Tuning a minibinder against 1-phosphofructokinase

The starting design is a 72-residue minibinder that lays one of its strands alongside a strand of its target, 1-phosphofructokinase from Mycoplasma mycoides subsp. mycoides. Every structure and outcome here is computed, and nothing is measured in an assay.

The target: MHNKIHIVSLSPSIDYILKFDNFLKNKTNRPKSQYMYAAGKAIHISMLLNRLNIDNELLVFTNGSFETFFYNDLKKEQIKYKKFKSNGDIRINLKIIDNEQTESSSYAPEININELNKLKKIFK

The starting binder: MYTLKITFSDGDVKVLKNEDKDSYFLILADDDDKSVKSISVYDEDDKLIQEIEYSGNDEKVKLVFSKKKSFV

Computed backbone of the complex, before any changes:
């Protein structure tokens, strides 16, 4: 493939998955298992394109203390990326799973206009 | 030249055509509840040459090899 595909992710996430036998509100619960990973449609598209041997690069907006985990997870998945700074920390989505699935989905951080302008140079 | 078709869990589709451009851009809102279902690749005669599907039976996205179709 000659031309490069750039996948812009304006607000990726870290998904934190907690599995229980029976989750009880207003109690201390201890999960049977837990998982944490870099998440988002842009990541999934990049993974699928990599399997198809189609060159691509993730252009991703992040900030905060959890960036190290996020980018280490991208490297493990062999995702090519360029980092841009967001005005808020990468969001964490909590998923509580027993016989049902309950989710706490965080709002996207504010877009950094200066970083968005850097993106325009790639569009040329 | 090839065409990419990205299909989402709600049936939405994005089509990217590989023209005489240096780069393509796909911009995504990450705060909706749809996920990627498949990517299909078509040659310049609109023949399907590759396809890959997402299987959501694990904690992470797993890539599932799709059936390839060879066209003469």
């Amino acid at each position: 493939m000659h031309n490069k595909i750039h996948i812009v992710s304006l607000s990726p996430s870290i998904d934190y998955i907690l599995k229980f036998d029976n989750f009880l509100k207003n109690k201390t619960n201890r999960p049977k298992s837990q998982y944490m990973y870099a998440a988002g449609k842009a990541i999934h598209i990049s993974m699928l394109l990599n399997r198809l041997n189609i060159d691509n690069e993730l252009l991703v907006f992040t900030n905060g203390s959890f960036e190290t985990f996020f980018y280490n997870d991208l490297k493990k998945e062999q995702i090519k990326y360029k980092k841009f700074k967001s005005n808020g920390d990468i969001r964490i989505n909590l998923k509580i799973i027993d016989n049902e699935q309950t989710e706490s989905s965080s709002y996207a951080p504010e877009i950094n206009i200066n970083e968005l302008n850097k993106l325009k140079k790639i569009f040329k | 030249m090839y065409t990419l078709k990205i299909t989402f869990s709600d049936g939405d589709v994005k089509v990217l055509k590989n023209e005489d451009k240096d780069s393509y851009f796909l911009i995504l809102a990450d705060d909706d509840d749809k996920s990627v279902k498949s990517i299909s690749v078509y040659d310049e005669d609109d023949k399907l040459i590759q396809e890959i599907e997402y299987s959501g039976n694990d904690e992470k996205v797993k890539l599932v090899f799709s059936k390839k179709k060879s066209f003469v």

In the binder's third strand, Y24, L26 and L28 form backbone hydrogen bonds with the target's K4, H6 and V8, joining the two proteins into one sheet. The binder's F25 rests against the target's H6, L59, I122 and F123. Nearby, the target's helix from K41 to L52 is covered by the binder's I6, F8, L26, L28, V36, I39 and I52. Each round is compared with the baseline, the best design so far.

Once K21P and F25M are made in round 1, the predicted interaction with the target is badly undermined. The binder's loop residue K21 only grazes the target's N3, while F25 has four target neighbors. The variant has no reliable placement, so there are no new contacts to inspect, and neither change can be singled out.

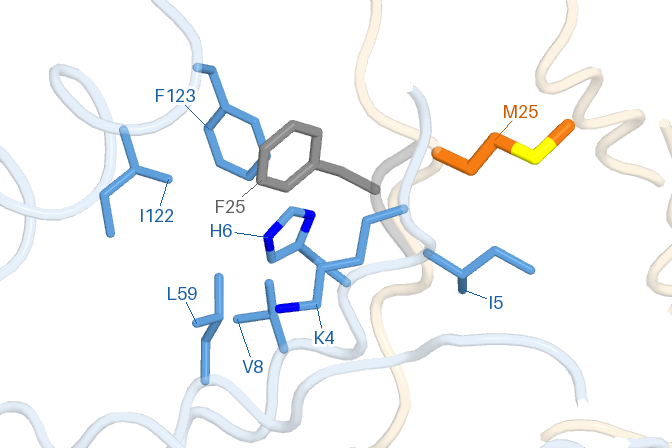
F25M near the target's H6, L59, I122 and F123, with the old side chain gray, the new one orange and target residues blue. Throughout, dashed lines are the polar contacts of just the one model drawn; the text goes by what most predictions agree on, which may be fewer bonds.

Round 2 models Y54F with K62F, and the pair appears to impair binding. Neither binder position has a steady contact beforehand. Now F54, in the fifth strand, meets the target's K41, H44 and I45, and F62, in a loop, reaches its V8 and L10. But the binder shifts, and its F8, D32 and V36 lose side-chain contacts with the target's K41. The new contacts may come at the expense of the old.

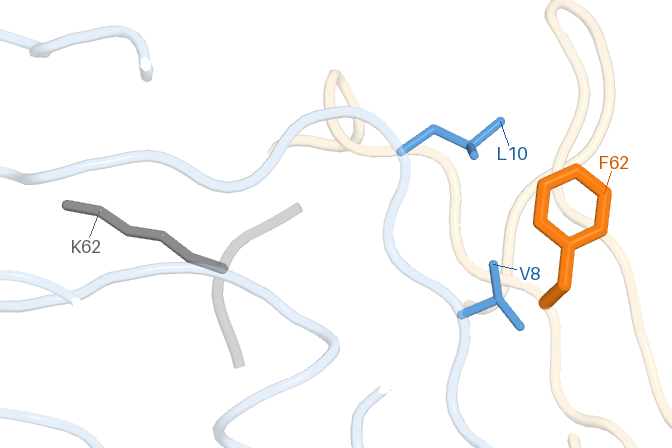
K62F by the target's V8 and L10, with the old binder laid onto the new pose.

The predicted binding verdict for round 3, K21P with L26V: much worsened. The proline still only brushes the start of the target chain. The binder's L26 gives up its backbone bonds to the target's H6 and V8 and its contact with I45, and the valine touches F123 instead. Valine usually suits strands, so the trouble may be its shorter reach, or the accompanying proline.

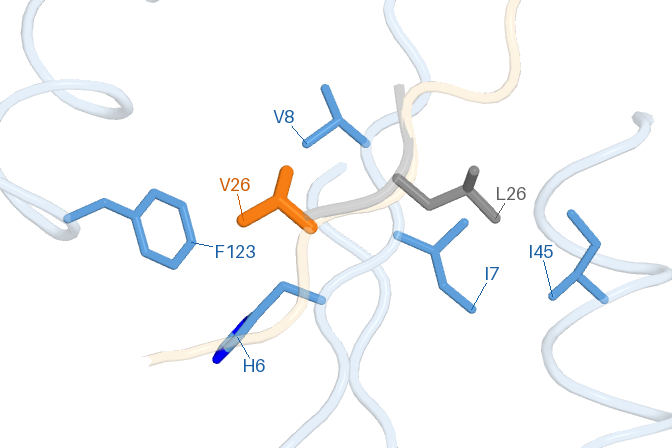
L26V among the target's H6, V8, I45 and F123.

Given K62F alone in round 4, the variant is expected to fall far short of the baseline. The binder's K62 has no steady partner, and the variant finds no dependable pose, so contacts don't explain the drop. Trading a charged loop residue for a greasy ring can evidently be costly even without a contact to break.

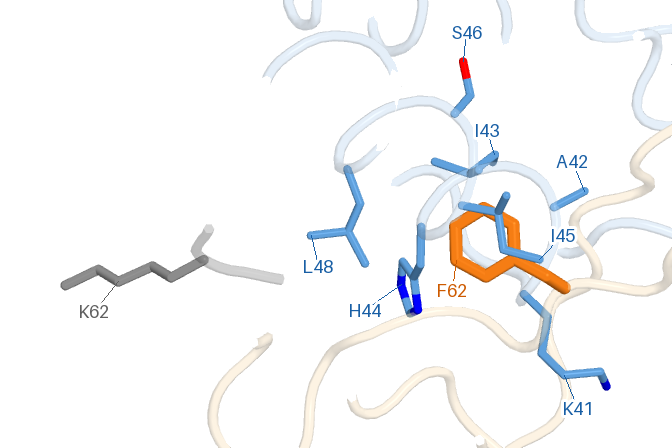
K62F near the target's K41, H44, I45 and L48, with the variant laid onto the earlier design's pose.

Swap in L26H and I52V for round 5, and the model gives a much weaker binder. Like the valine before it, the binder's H26 loses the strand pairing and touches the target's F123. In the fifth strand, I52 covers the target's L48, R51 and L52, whereas the smaller valine meets only H44 as the binder shifts. Two hydrophobic anchors are disturbed together, and either could be responsible.

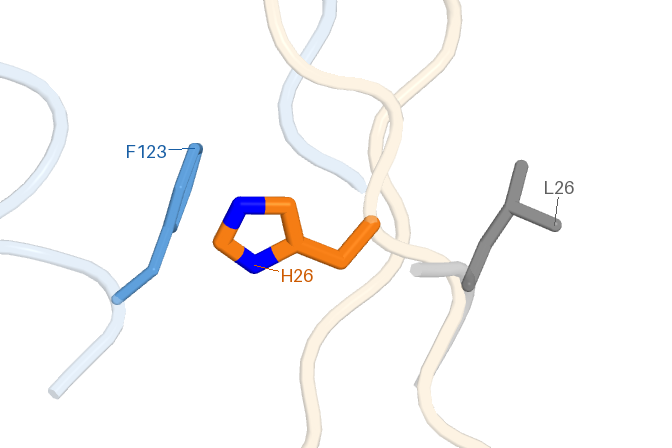
L26H beside the target's F123, with the old binder laid onto the new pose.

With F8Y and K21Y in round 6, the modeled interaction is sharply undermined. The binder's Y21 gains a backbone hydrogen bond to the target's N3 and contact with I54. But F8, which lies against the target's K41 and I45, becomes a tyrosine with no steady partner, and the pose moves. An added hydroxyl may suit that largely nonpolar spot poorly, though it isn't tested alone.

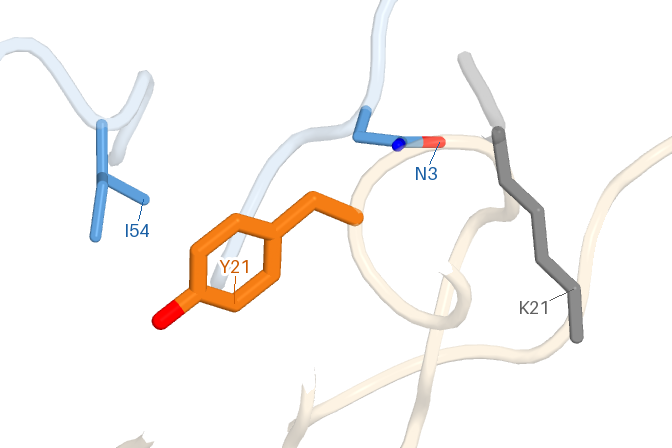
K21Y by the target's N3 and I54, with the old binder laid onto the new pose.

Round 7 models L4W with D22K, which appear to impair binding severely. In the binder's first strand, L4 touches the target's I54, while the bulkier tryptophan touches I5. The binder's D22 skims the target's N3 and K4, and the lysine holds on to nothing. Crowding, or a positive charge near the target's K4, could explain why the binder shifts.

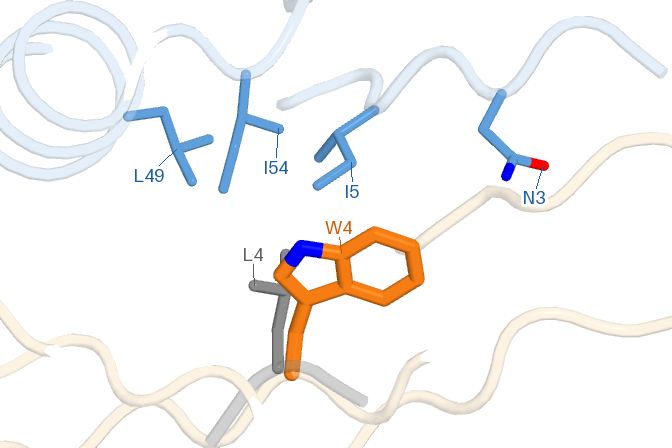
L4W among the target's N3, I5, L49 and I54.

The predicted binding verdict for round 8, N18L with V64R: improved. In the binder's second strand, N18 hydrogen-bonds to the target's N3. Leucine trades that for contact with the target's I5, which the binder's L16 now touches too. Position 64, in a loop, has no steady contact before or after. Covering a hydrophobic side chain is a plausible source of the gain, but the changes are never separated. Both enter the baseline.

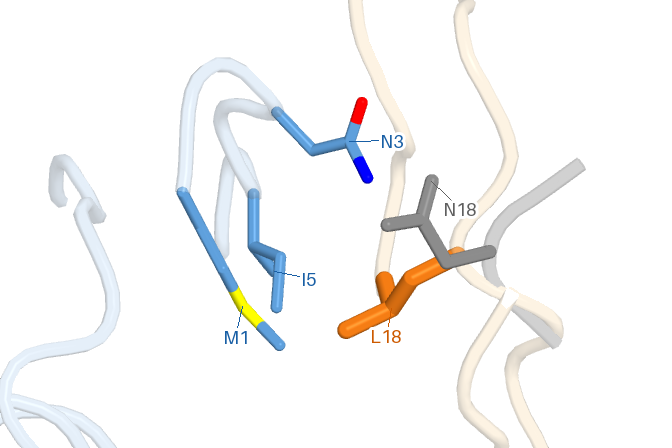
N18L near the target's M1, N3 and I5.

Given D31F and Y54W in round 9, binding is expected to fall well below the new baseline. The binder's loop residue 31 goes from no steady contact to touching the target's L10. Its Y54, which now rests on the target's H44 and L48, becomes a tryptophan that meets K41, H44 and I45 and hydrogen-bonds to H44. The binder moves, and its I6 and F8 lose their respective contacts with the target's I45 and K41. The large rings may be displacing established packing.

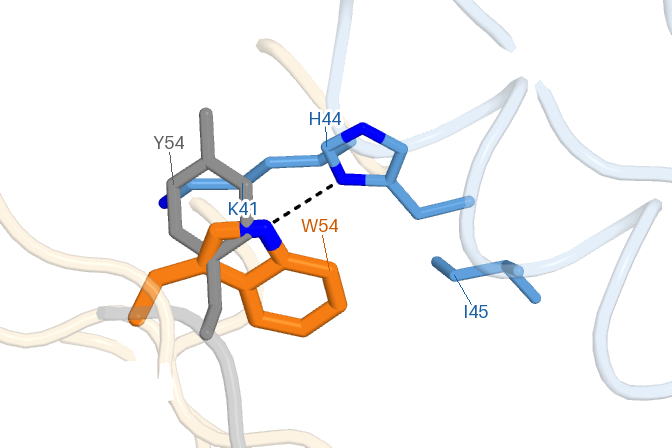
Y54W by the target's K41, H44 and I45, with the old binder laid onto the new pose.

Swap in L28I and V36Q for round 10, and the binder is predicted to end up far weaker. Isoleucine keeps most of the leucine's contacts and adds backbone pairing with the target's L10, but loses its I7. The binder's loop residue V36 covers the target's H44, I45 and L48, while polar glutamine settles on none of them, and the pose shifts. Lost hydrophobic cover is a reasonable suspect at either position.

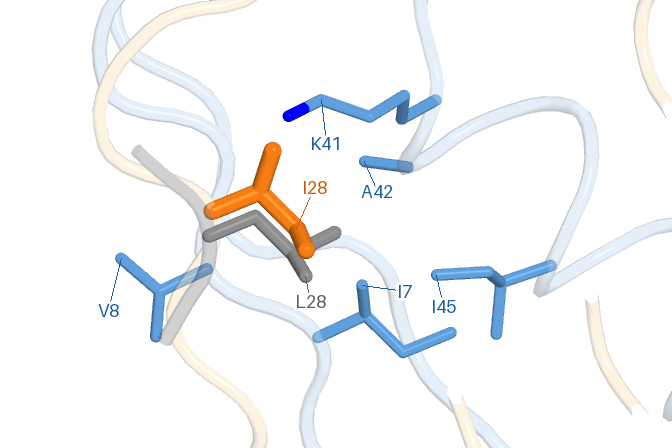
L28I among the target's I7, V8, K41, A42 and I45.

Once K60P is made in round 11, the predicted interaction stays about as it is. In this baseline, the binder's K60 has no steady partner, and proline sets its ring against the target's Y35 and Y37. The loop seems to tolerate this, but the added contact brings no clear benefit and the change is dropped.

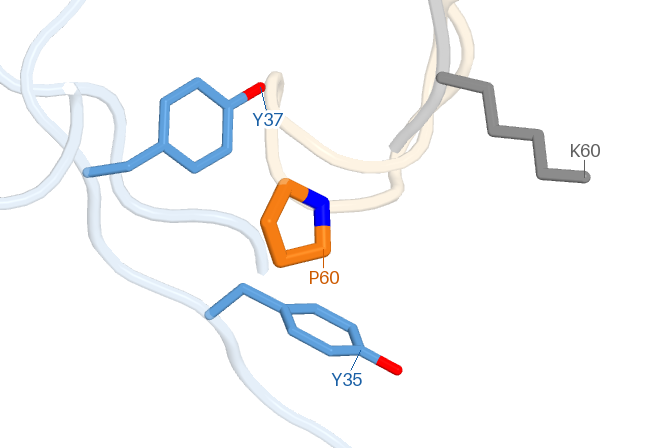
K60P by the target's Y35 and Y37, with the old binder laid onto the new pose.

Round 12 models D32L, and it appears to impair binding. The binder's loop residue D32 forms a salt bridge with the target's K41 in the starting design, though it has no steady contact in this baseline. Leucine only grazes that lysine, and the binder shifts. A negative charge near the lysine may help even without a fixed pairing.

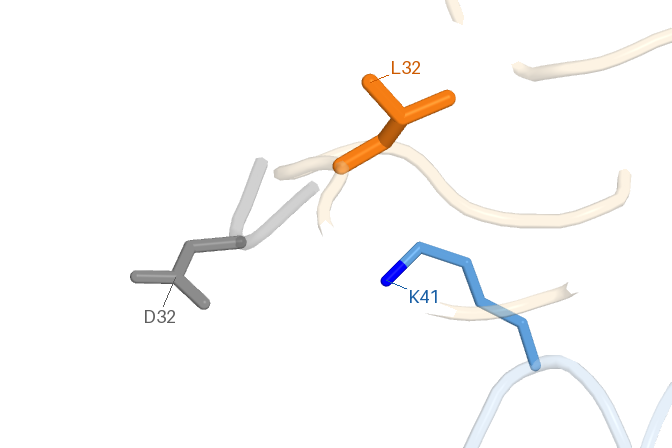
D32L near the target's K41, with the old binder laid onto the new pose.

The predicted binding verdict for round 13, L28F: improved. Phenylalanine keeps all the leucine's contacts, with the target's I7, V8, K41, A42 and I45, and extends the backbone pairing to L10. The binder's I27 also reaches the target's L10, and its D30 gains a salt bridge to K41, although a few contacts elsewhere fade. Isoleucine also paired with L10 in round 10 but lost I7, so the advantage may lie in a larger side chain filling the space between strand and helix. L28F joins the baseline.

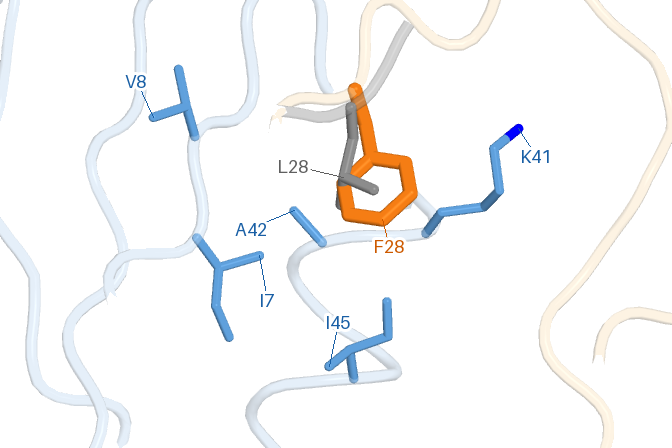
L28F among the target's I7, V8, K41, A42 and I45.

Given Y2R and F25M in round 14, the variant is expected to roughly equal the baseline. Position 2, in the binder's first strand, has no steady contact either way. The binder's F25 touches the target's H6, I122 and F123, and methionine keeps F123 while finding V8. A flexible hydrophobic side chain can apparently stand in for the ring here. Neither change is kept.

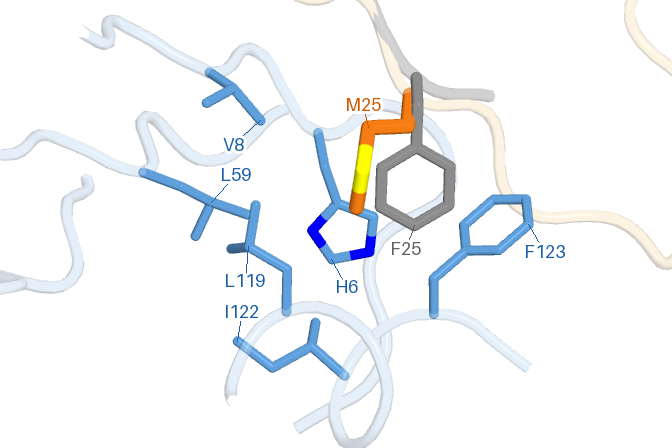
F25M near the target's H6, V8, I122 and F123.

Swap in F25M and Q50E for round 15, and the model gives a much weaker binder. Methionine meets the target's V8, L119 and F123. The binder's Q50, in the fifth strand, touches the target's L52, and glutamate adds L48 and a salt bridge to R51. Yet the pose shifts, and the binder's I6 and F8 come off the helix. Since F25M is tolerated in round 14, suspicion falls on Q50E or the combination, perhaps because a charge sits poorly beside those leucines.

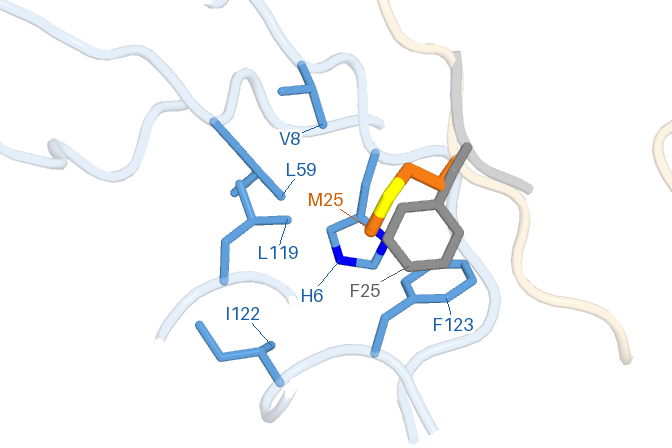
F25M near the target's V8, L119 and F123.

Once F25M and L26V are made in round 16, the predicted interaction is greatly undermined. Both new side chains hardly reach the target. The binder's position 26 loses its backbone bonds to the target's H6 and V8, and its D30 loses its hold on K41. Every replacement of L26 has broken this pairing, which suggests that leucine helps seat the strand, though it is never changed alone.

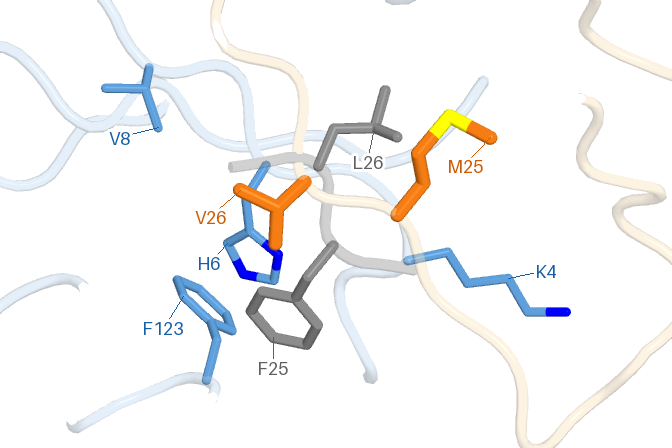
F25M and L26V near the target's K4, H6, V8 and F123, with the old binder laid onto the new pose.

The best design is the one from round 13, carrying N18L, V64R and L28F. It has a confidently modeled interface and is predicted to bind far better than the start.

Its sequence: MYTLKITFSDGDVKVLKLEDKDSYFLIFADDDDKSVKSISVYDEDDKLIQEIEYSGNDEKVKLRFSKKKSFV

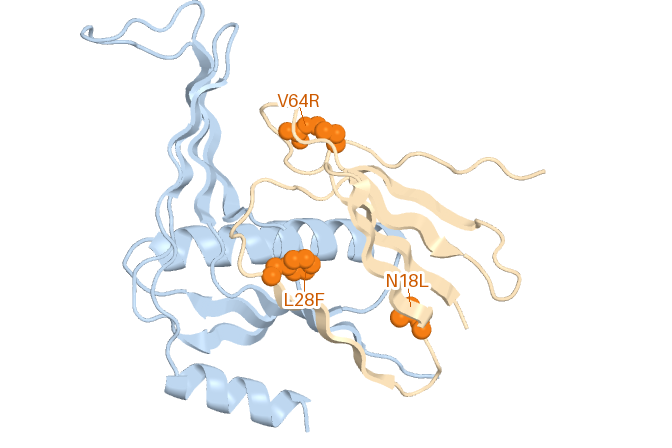
The final complex, with the target pale blue, the binder pale orange and the side chains that differ from the start as orange spheres.

For this target, the predictions favor a binder strand, here residues 22 to 28, paired with the target's backbone from K4 to L10. That strand does best with leucine at 26, phenylalanine at 28 between the target's strand and helix, and a sizable hydrophobic residue at 25 facing the target's F123. Leucine at binder position 18, against the target's I5, is favored in company with R64.

The predictions also favor nonpolar cover along the target's helix, supplied by the binder's I6, F8, V36, I39 and I52, with the acidic D30 and D32 near the target's K41. They argue against replacing the binder's L26 or putting phenylalanine at 62 and, less certainly, against making the helix-facing residues polar or adding bulk at 4, 31 or 54. New contacts, even a salt bridge, tend not to pay off when the binder shifts and gives up the packing it already has.